Fitting a nanobody to a mixed surface on an ABM domain protein

A surface that mixes oily side chains with charged ones poses a chemical problem. A binder has to cover the nonpolar parts without stripping water from charges that it cannot pair. That was the problem on our target, an ABM domain-containing protein from Actinomycetes, where the site combined aromatic and aliphatic residues with several glutamates.

The target sequence was: MTSAGSNEGGTVLELVVFRAKEGVTRERLLGTVDAVSEWARAQPGFVSRDLTYDAAGDRWVEMIWWTSTADAEASVKAAETSDLCAPMFALIDPESMLFLHGVPQIERVVA

The starting binder, a nanobody of 125 residues, was: QVQLQESGGGLVQAGGSLRLSCAASGRTSSINSMGWFRKAPGKEREFVAAINLLVDTTYYADSVKGRFAFSRDNAKNTVYLQMNSLKPEDTAVYYCVASNFPYRPLLSEEDVDYWGQGTQVTVSS

Modelled complex:
Amino acid sequence: MTSAGSNEGGTVLELVVFRAKEGVTRERLLGTVDAVSEWARAQPGFVSRDLTYDAAGDRWVEMIWWTSTADAEASVKAAETSDLCAPMFALIDPESMLFLHGVPQIERVVA
Amino acid sequence: QVQLQESGGGLVQAGGSLRLSCAASGRTSSINSMGWFRKAPGKEREFVAAINLLVDTTYYADSVKGRFAFSRDNAKNTVYLQMNSLKPEDTAVYYCVASNFPYRPLLSEEDVDYWGQGTQVTVSS
Repeated sequence: MTSAGSNEGGTVLELVVFRAKEGVTRERLLGTVDAVSEWARAQPGFVSRDLTYDAAGDRWVEMIWWTSTADAEASVKAAETSDLCAPMFALIDPESMLFLHGVPQIERVVA
Repeated sequence: QVQLQESGGGLVQAGGSLRLSCAASGRTSSINSMGWFRKAPGKEREFVAAINLLVDTTYYADSVKGRFAFSRDNAKNTVYLQMNSLKPEDTAVYYCVASNFPYRPLLSEEDVDYWGQGTQVTVSS
């Protein structure tokens, strides 16, 4: 039984908000993005990834959908040793980070 | 803005046990990793134990593995370090540490975002 009627398959949102370290340009951070996507596509339960930038707050918003909380949590552990993720992680101001996993409370509303 | 407050230190004979506590306050929802470092006289601060709070993975220095155990009380934003089979070499000031960053365990000082003030542990022979 599908609860949401969604065609995406994702059941858990990983939301990450962060600032880059002082002196890191938008272009430099974007140079690390493809490697992280390559890593993410290989992880069990990966559904999708969006990365956006909030110019007013000079901060990045990462949204990754996973098929389960277990898969999302396993990805955090796997990222710990990933050579593909390490260049991006090195550019993040770790104190600035907000990290959470959200579980959908409504069916996805589409146009 | 996170504050860390340690307690539970003291004087104990070799072979004895102590339990350290660390209570976090302030913006605690941002904390994703916690741990302990220690500073012995004449030595640099060194890693003791850490936990990734998202996935409950624990890490221990080789010198304490099997003797020290990490635990937590999620309702109180508090972590504990149970220290058994204590040795004189364990004498140090123990610091609670925390980080917002969940992708790297707190194994070195450069990974630490927040430091407690420390609690003295003294192990007599």

Every structure and every effect on binding described here came from a prediction model, and none from a laboratory test. Residues are numbered sequentially along each chain, without an antibody numbering scheme. At each step, a script made substitutions in the best design so far, the template, and the result was compared with that template.

We begin in the binder's CDR2 loop, with Thr57 to His. The threonine only grazed the target's Lys77. Introduced into this binder, the substitution was a predicted setback, and the model could no longer place the nanobody with confidence. A bulky ring may have been awkward beside the lysine. The starting design remained the template.

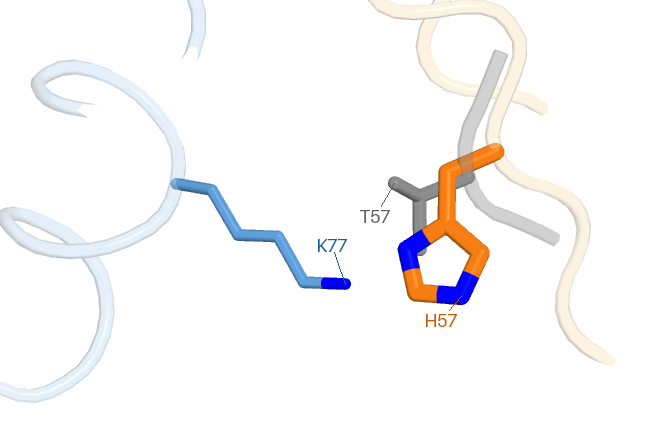
Thr57 to His beside target Lys77, with the old side chain gray, the new one orange and the target's residues blue. Each close-up shows one of several predicted models, with close polar atoms joined by dashes; the description keeps to bonds found in a majority of the models.

Step two combined Asn32 to Asp, Leu54 to Lys, Tyr103 to Arg and Asp113 to Ile. Asn32, in CDR1, brushed target Phe99, while Leu54 lay against target Val76 and Phe99. In CDR3, Asp113 pressed against the like-charged target Glu95. Tyr103, in the same loop, hydrogen-bonded to target Glu14 and nestled among Val76, Ala79, Phe89, Met97 and Phe99. After these substitutions, the predicted hold was far looser than the template's, and no reliable pose emerged. Bringing charges to nonpolar patches probably hurt, though no single change could be blamed.

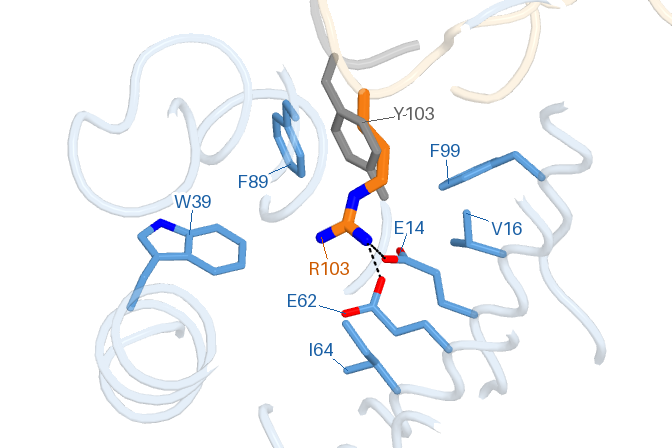
Tyr103 to Arg, with target residues including Glu14, Val16, Phe89 and Phe99.

Next came Tyr59 to Arg, Phe101 to Tyr, Tyr103 to Ile and Tyr114 to Arg. Tyr59 had hydrogen-bonded to target Glu80, Phe101 had rested among target Phe89, Ile92, Pro94 and Met97, Tyr103 had occupied its pocket, and Tyr114 had skimmed target Glu95. With these applied, computed binding went sharply down, and the docking became uncertain. Isoleucine is oily but lacks tyrosine's reach and hydroxyl, which may have been part of the trouble.

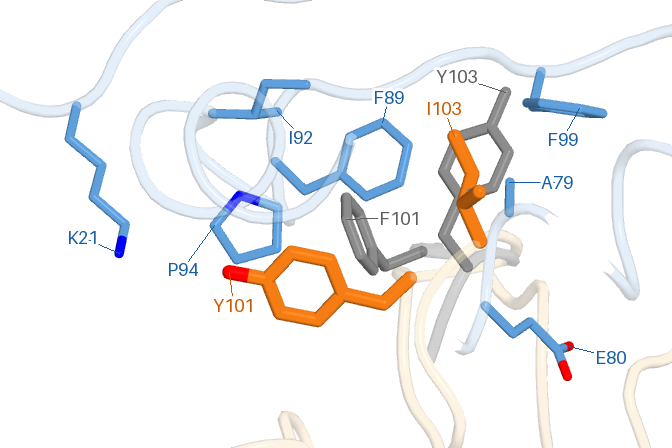
Tyr103 to Ile and Phe101 to Tyr, with target Phe89, Ile92, Pro94 and Phe99 among the residues drawn.

Step four paired Leu54 to Met with Tyr103 to Lys, replacing two residues that both touched target Val76 and Phe99. Think of the pair as a large predicted downgrade. Without a trustworthy structure, this step could not separate their effects.

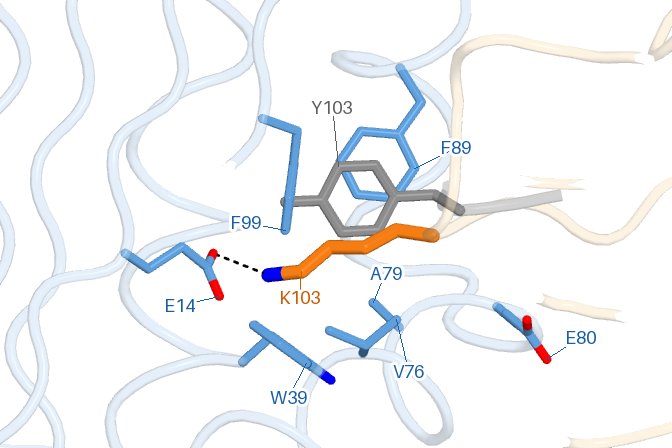
Tyr103 to Lys, shown with target Glu14, Val76, Phe89 and Phe99.

Step five made Tyr103 to Lys alone, removing the ring that bridged target Glu14 and the nonpolar pocket. This was a major setback for predicted binding, again without a settled pose, so the lysine was enough to do the damage. It might in principle pair with Glu14, but a flexible, charged chain presumably could not replace a flat ring in those oily surroundings.

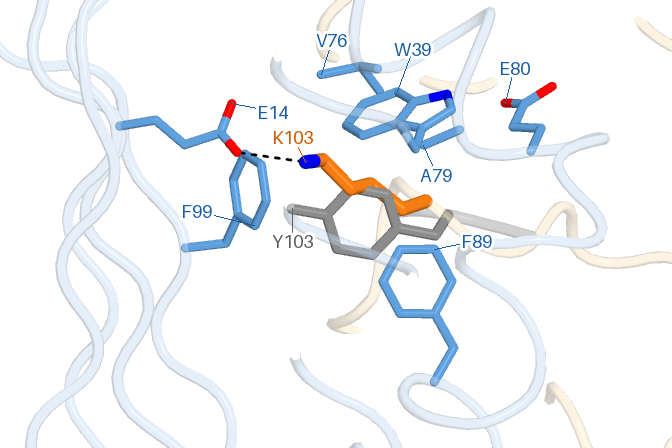
Tyr103 to Lys amid target Glu14, Trp39, Ala79 and Phe89.

Then came Tyr103 to Asp with Tyr114 to Val, changing the pocket residue and the light contact with target Glu95. Afterwards, the binder was predicted to hold on much more loosely, and its placement was unclear. A short carboxylate would likely leave the pocket underfilled while putting negative charge near target Glu14.

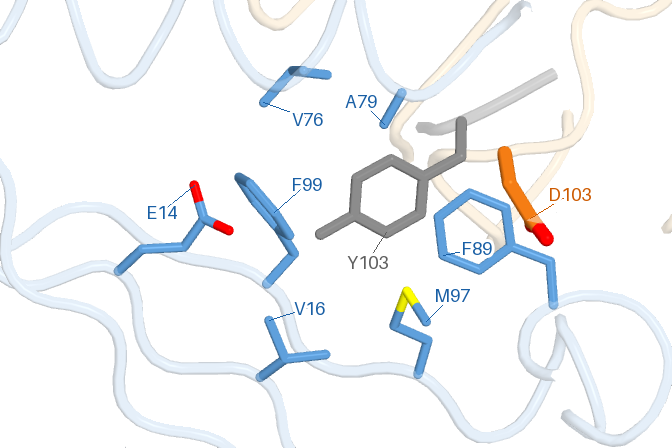
Tyr103 to Asp laid onto the earlier pose, near target Glu14, Val16, Phe89 and Met97.

Step seven brought Leu54 to Ala, Pro102 to Thr, Asp113 to Asn and Tyr114 to Glu. Leu54 and Pro102 had shared target Phe99, also touching Val76 and Met97 respectively, and the other two had bordered target Glu95. Predicted binding fell steeply, leaving no dependable pose. Lost nonpolar surface, a looser CDR3 or the new acid could each have contributed.

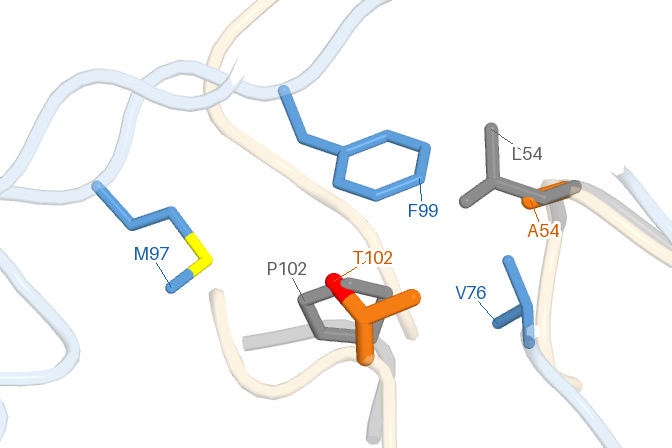
Pro102 to Thr and Leu54 to Ala laid onto the earlier pose, by target Val76, Met97 and Phe99.

Step eight was Asn100 to Gln, at a CDR3 residue that hydrogen-bonded to the backbone of target Glu95. The model treated it as a severe downgrade and found no convincing arrangement. Glutamine carries the same amide one carbon farther out, so perhaps that particular geometry could not make the bond. The template was still the starting design.

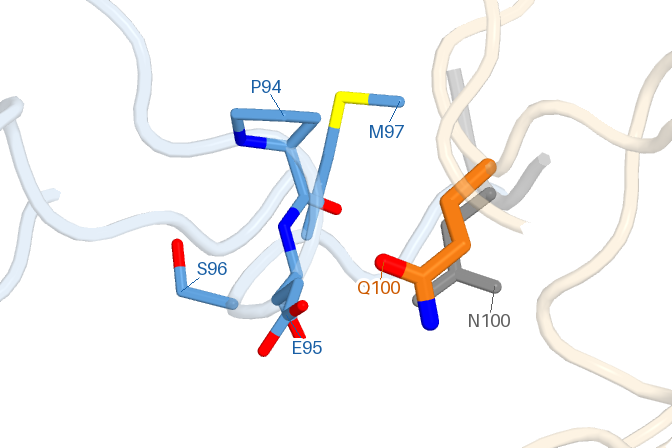
Asn100 to Gln alongside target Pro94, Glu95, Ser96 and Met97.

Step nine was Leu54 to Ile, at the CDR2 residue lying against target Val76 and Phe99. Introduced into this binder, it was a predicted improvement. The isoleucine kept Phe99 but gave up Val76, while binder Tyr114 settled against target Glu95. Its earlier branching may have seated the loops better, although the contacts offered no clear explanation. Ile54 was carried forward in the new template.

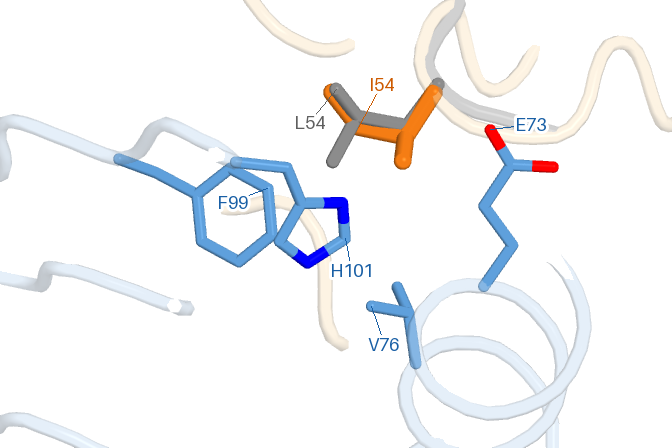
Leu54 to Ile, with target Glu73, Val76, Phe99 and His101.

Onto this went Asn52 to Asp, Val55 to Tyr, Asn100 to Tyr and Pro102 to Thr. On the target, Asn52 had brushed Val76 and Glu80, Val55 had met Glu73, Asn100 had bonded to Glu95, and Pro102 had covered Met97 and Phe99. The expected grip was much weaker than the template's, with no credible pose. Crowding by the new rings, or repulsion from Glu80, were possible causes.

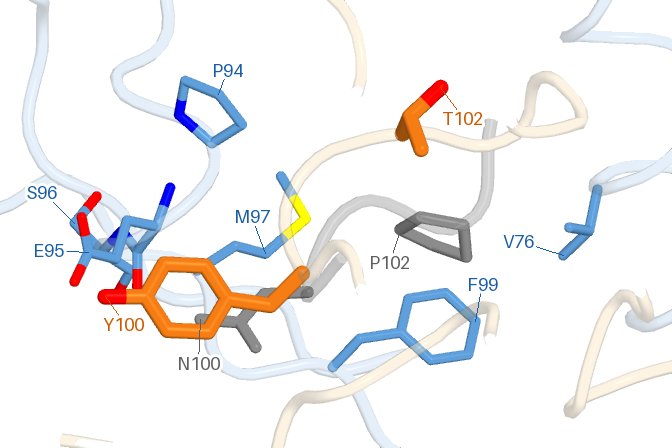
Pro102 to Thr and Asn100 to Tyr laid onto the earlier pose, near target Glu95, Met97 and Phe99.

Step eleven tried Asn32 to Ile, where the asparagine just reached target Phe99. With it applied, predicted binding went down. The isoleucine did make fuller contact with Phe99, but the hydrogen bonds from binder Tyr59 to target Glu80 and from binder Tyr103 to target Glu14 disappeared. A local gain had apparently shifted the wider interface, and it was not kept.

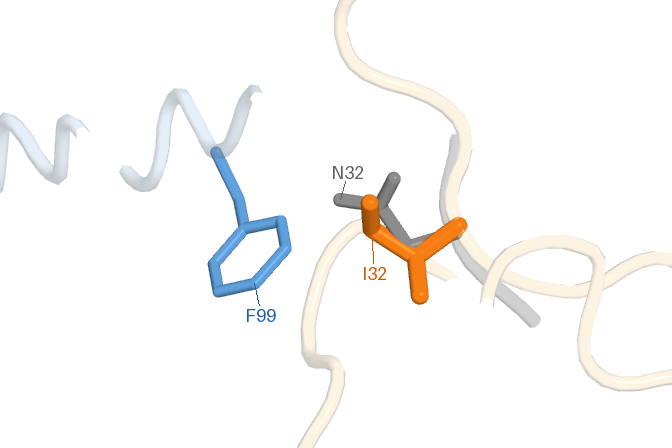
Asn32 to Ile next to target Phe99.

Step twelve combined Asn100 to Arg, Phe101 to Val, Asp113 to Tyr and Tyr114 to His. Phe101 had filled the patch around target Phe89 and Pro94, and the other three had touched target Glu95. Think of this set as neutral in the prediction. Arg100 preserved the backbone hydrogen bond and reached target Met97, so length alone could not explain the glutamine result. Val101 retained only Pro94, and Tyr103 lost its bond to target Glu14, but binder Glu110 formed a salt bridge with target Lys21. Gains and losses seemingly cancelled, and the template stood.

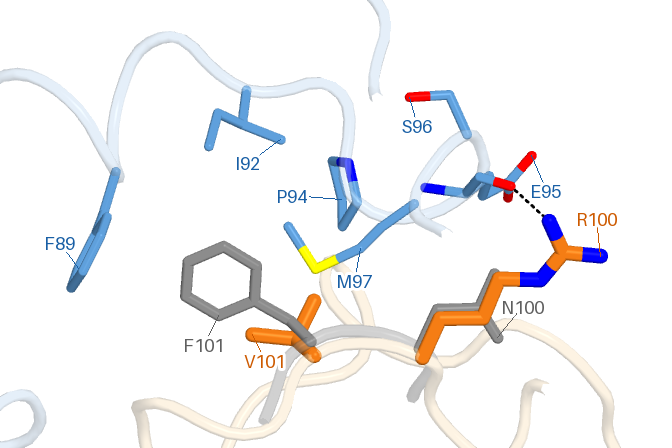
Asn100 to Arg and Phe101 to Val, with target Phe89, Pro94, Glu95 and Met97.

The following step made Val55 to Lys, Asn100 to Val, Pro102 to Trp and Pro105 to Lys. The old residues had touched, in order, target Glu73, Glu95, the Met97 and Phe99 pair, and Glu80. Together these were a heavy predicted setback, and the complex lacked a definite pose. Valine has no side-chain hydrogen bond to offer, and removing both prolines may have unsettled CDR3.

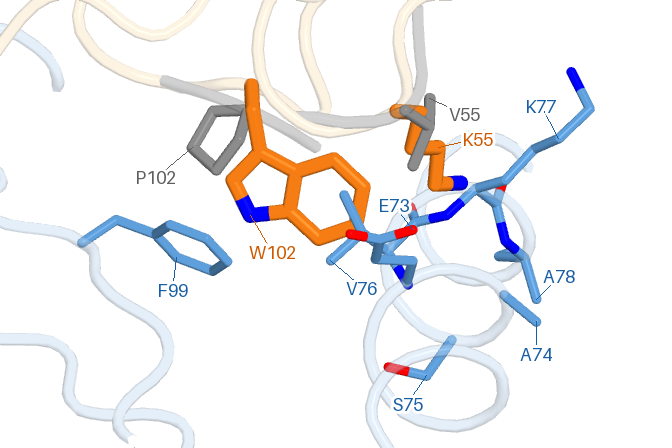
Pro102 to Trp and Val55 to Lys laid onto the earlier pose, near target Glu73, Val76, Lys77 and Phe99.

Step fourteen introduced Ile54 to Pro, Asn100 to Thr, Tyr103 to Gly and Asp113 to Thr. Ile54 had touched target Phe99, Tyr103 had filled its pocket, and the others had adjoined target Glu95. The modelled hold became far looser, with no position we could trust. Glycine would leave the pocket empty, a plausible cause among several.

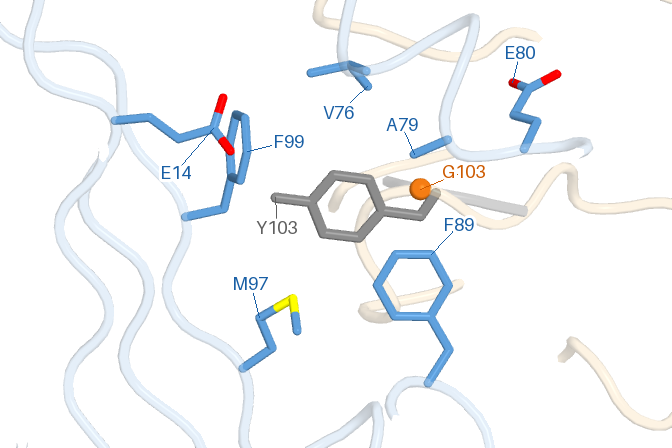
Tyr103 to Gly laid onto the earlier pose, amid target Glu14, Val76, Phe89 and Phe99.

Step fifteen paired Val55 to Thr with Asp111 to Tyr. The valine had leaned on target Glu73, whereas the CDR3 aspartate had no lasting contact. With both applied, predicted binding went up. Thr55 kept Glu73 and added target Val76, while Tyr111 remained without a steady partner. A hydroxyl may have suited this partly polar helix, or shedding an acid may have helped near the target's glutamates. Both entered the template.

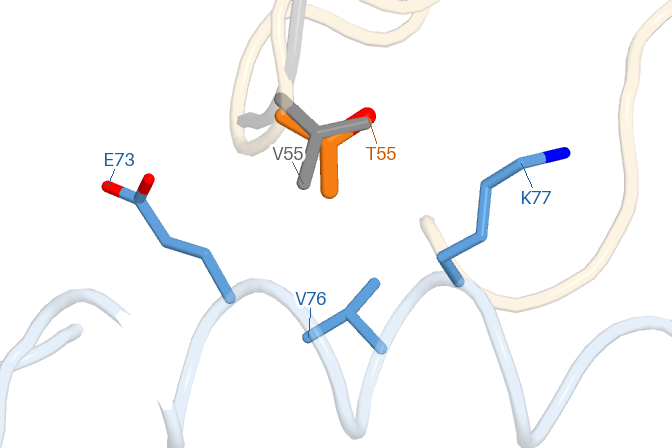
Val55 to Thr against target Glu73, Val76 and Lys77.

Then came Ser99 to Gly and Arg104 to Ile, both in CDR3. The serine had no regular contact, and the arginine grazed target Glu80 and Pro94. The pair amounted to a predicted downgrade and was dropped. Ile104 reached target Phe89, and the Lys21 salt bridge appeared, but binder Thr55 slipped off target Glu73, and binder Asn100 and Tyr114 lost close packing with target Glu95. Glycine may have loosened the loop, but it was not tested alone.

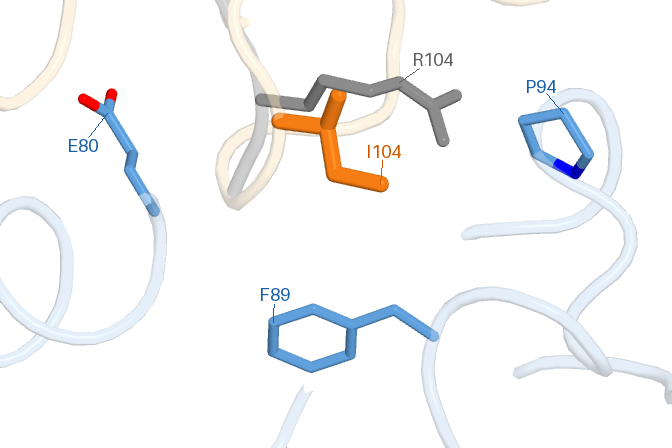
Arg104 to Ile, with target Glu80, Phe89 and Pro94.

Step seventeen made Ser30 to Leu, Phe101 to Met, Pro105 to Asn and Asp113 to Asn. Ser30 had skimmed target Met97, Phe101 had occupied its nonpolar patch, Pro105 had met target Glu80, and Asp113 had crowded target Glu95. This was a large setback in the model. Asn113 gained a hydrogen bond to the backbone of target Pro94, but Met101 lost Phe89, Leu30 and Asn105 found no steady partners, and Tyr103 lost Glu14. The central loop had probably lost some of its fit, so the template stayed.

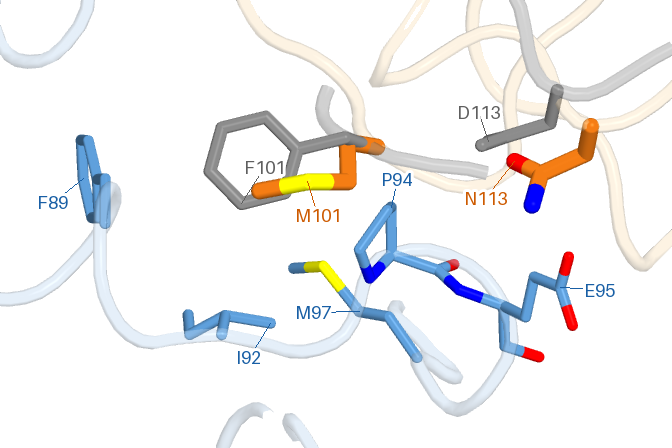
Phe101 to Met and Asp113 to Asn, near target Phe89, Ile92, Pro94 and Glu95.

Step eighteen combined Thr57 to Ser, Arg104 to Ile, Leu107 to Lys and Asp113 to Ala. Thr57 by now lay against target Lys77, Arg104 brushed target Glu80 and Pro94, Leu107 had no stable contact, and Asp113 faced target Glu95. After these, the binder was predicted to hold on more tightly than the template. Ser57 hydrogen-bonded to Lys77, Ile104 met target Phe89, and Tyr103 extended to target Val16, though a few contacts elsewhere lapsed. Lys107 stayed clear of the target, and Ala113 hardly reached Glu95, presumably easing the repulsion. The credit could not be divided, and all four joined the template.

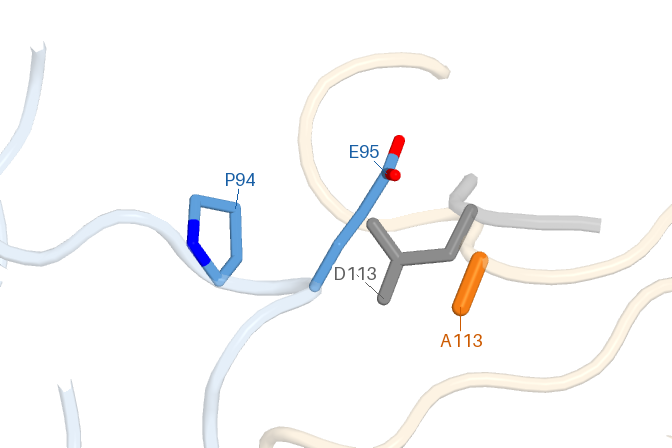
Asp113 to Ala beside target Pro94 and Glu95.

Step nineteen made Pro105 to Gly and Tyr111 to Arg. The proline had rested on target Glu80, and the tyrosine had come to lie on target Pro94. With these applied, computed binding dropped sharply. Gly105 made no steady contact, Arg111 moved to target Phe89, and binder Tyr59 lost a hydrogen bond to target Lys77. A floppier loop and a charge beside a nonpolar patch were both plausible reasons.

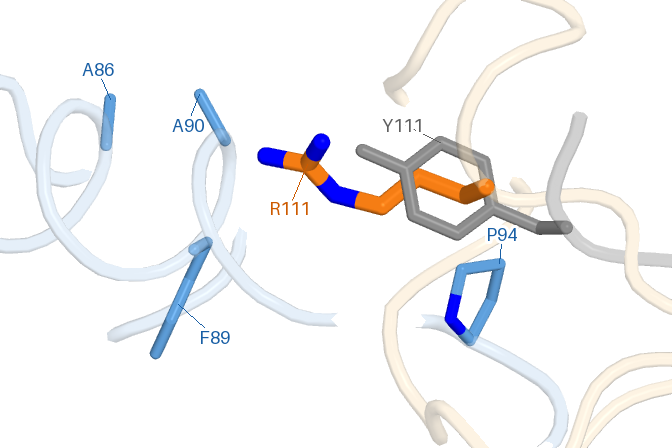
Tyr111 to Arg, with target Ala86, Phe89, Ala90 and Pro94.

The best design was therefore the template from step eighteen, carrying Ile54, Thr55, Ser57, Ile104, Lys107, Tyr111 and Ala113. It was predicted to bind far better than the start, with a confidently modelled interface.

Its sequence was: QVQLQESGGGLVQAGGSLRLSCAASGRTSSINSMGWFRKAPGKEREFVAAINLITDSTYYADSVKGRFAFSRDNAKNTVYLQMNSLKPEDTAVYYCVASNFPYIPLKSEEYVAYWGQGTQVTVSS

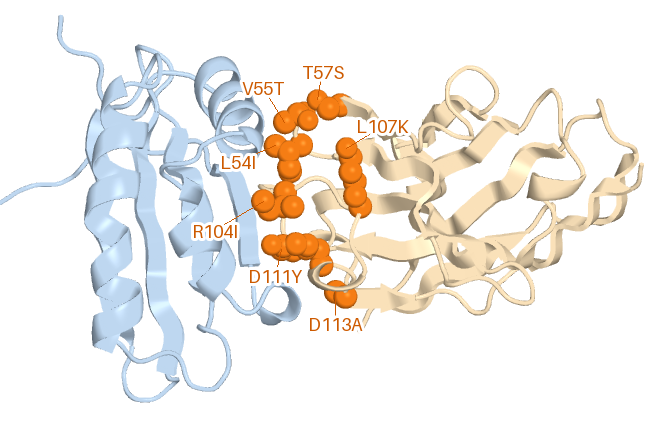
The whole final complex, with the target pale blue, the binder pale orange and side chains that differ from the start as orange spheres.

So what did this target want? Above all, the predictions favored tyrosine at binder position 103, filling the nonpolar pocket and bonding to target Glu14. Every design that replaced it fared far worse, although only lysine was tested alone. Around it, they favored nonpolar side chains: Phe101 and Ile104 at target Phe89, Ile54 and Pro102 at target Phe99, and Tyr111 at target Pro94. Position 100 seemed to need a hydrogen bond to the backbone of target Glu95, which asparagine supplied, as did arginine in a neutral combination.

At the rim, the predictions favored small hydroxyl residues at binder positions 55 and 57 beside target Lys77, Tyr59 bonding to Lys77 and Glu80, Glu110 pairing with target Lys21, and an uncharged residue at 113. They argued against charges in the pocket, histidine at 57, glutamine at 100 and isoleucine at 32. They also cautioned against replacing Pro102 or Pro105, though those losses always came alongside other substitutions.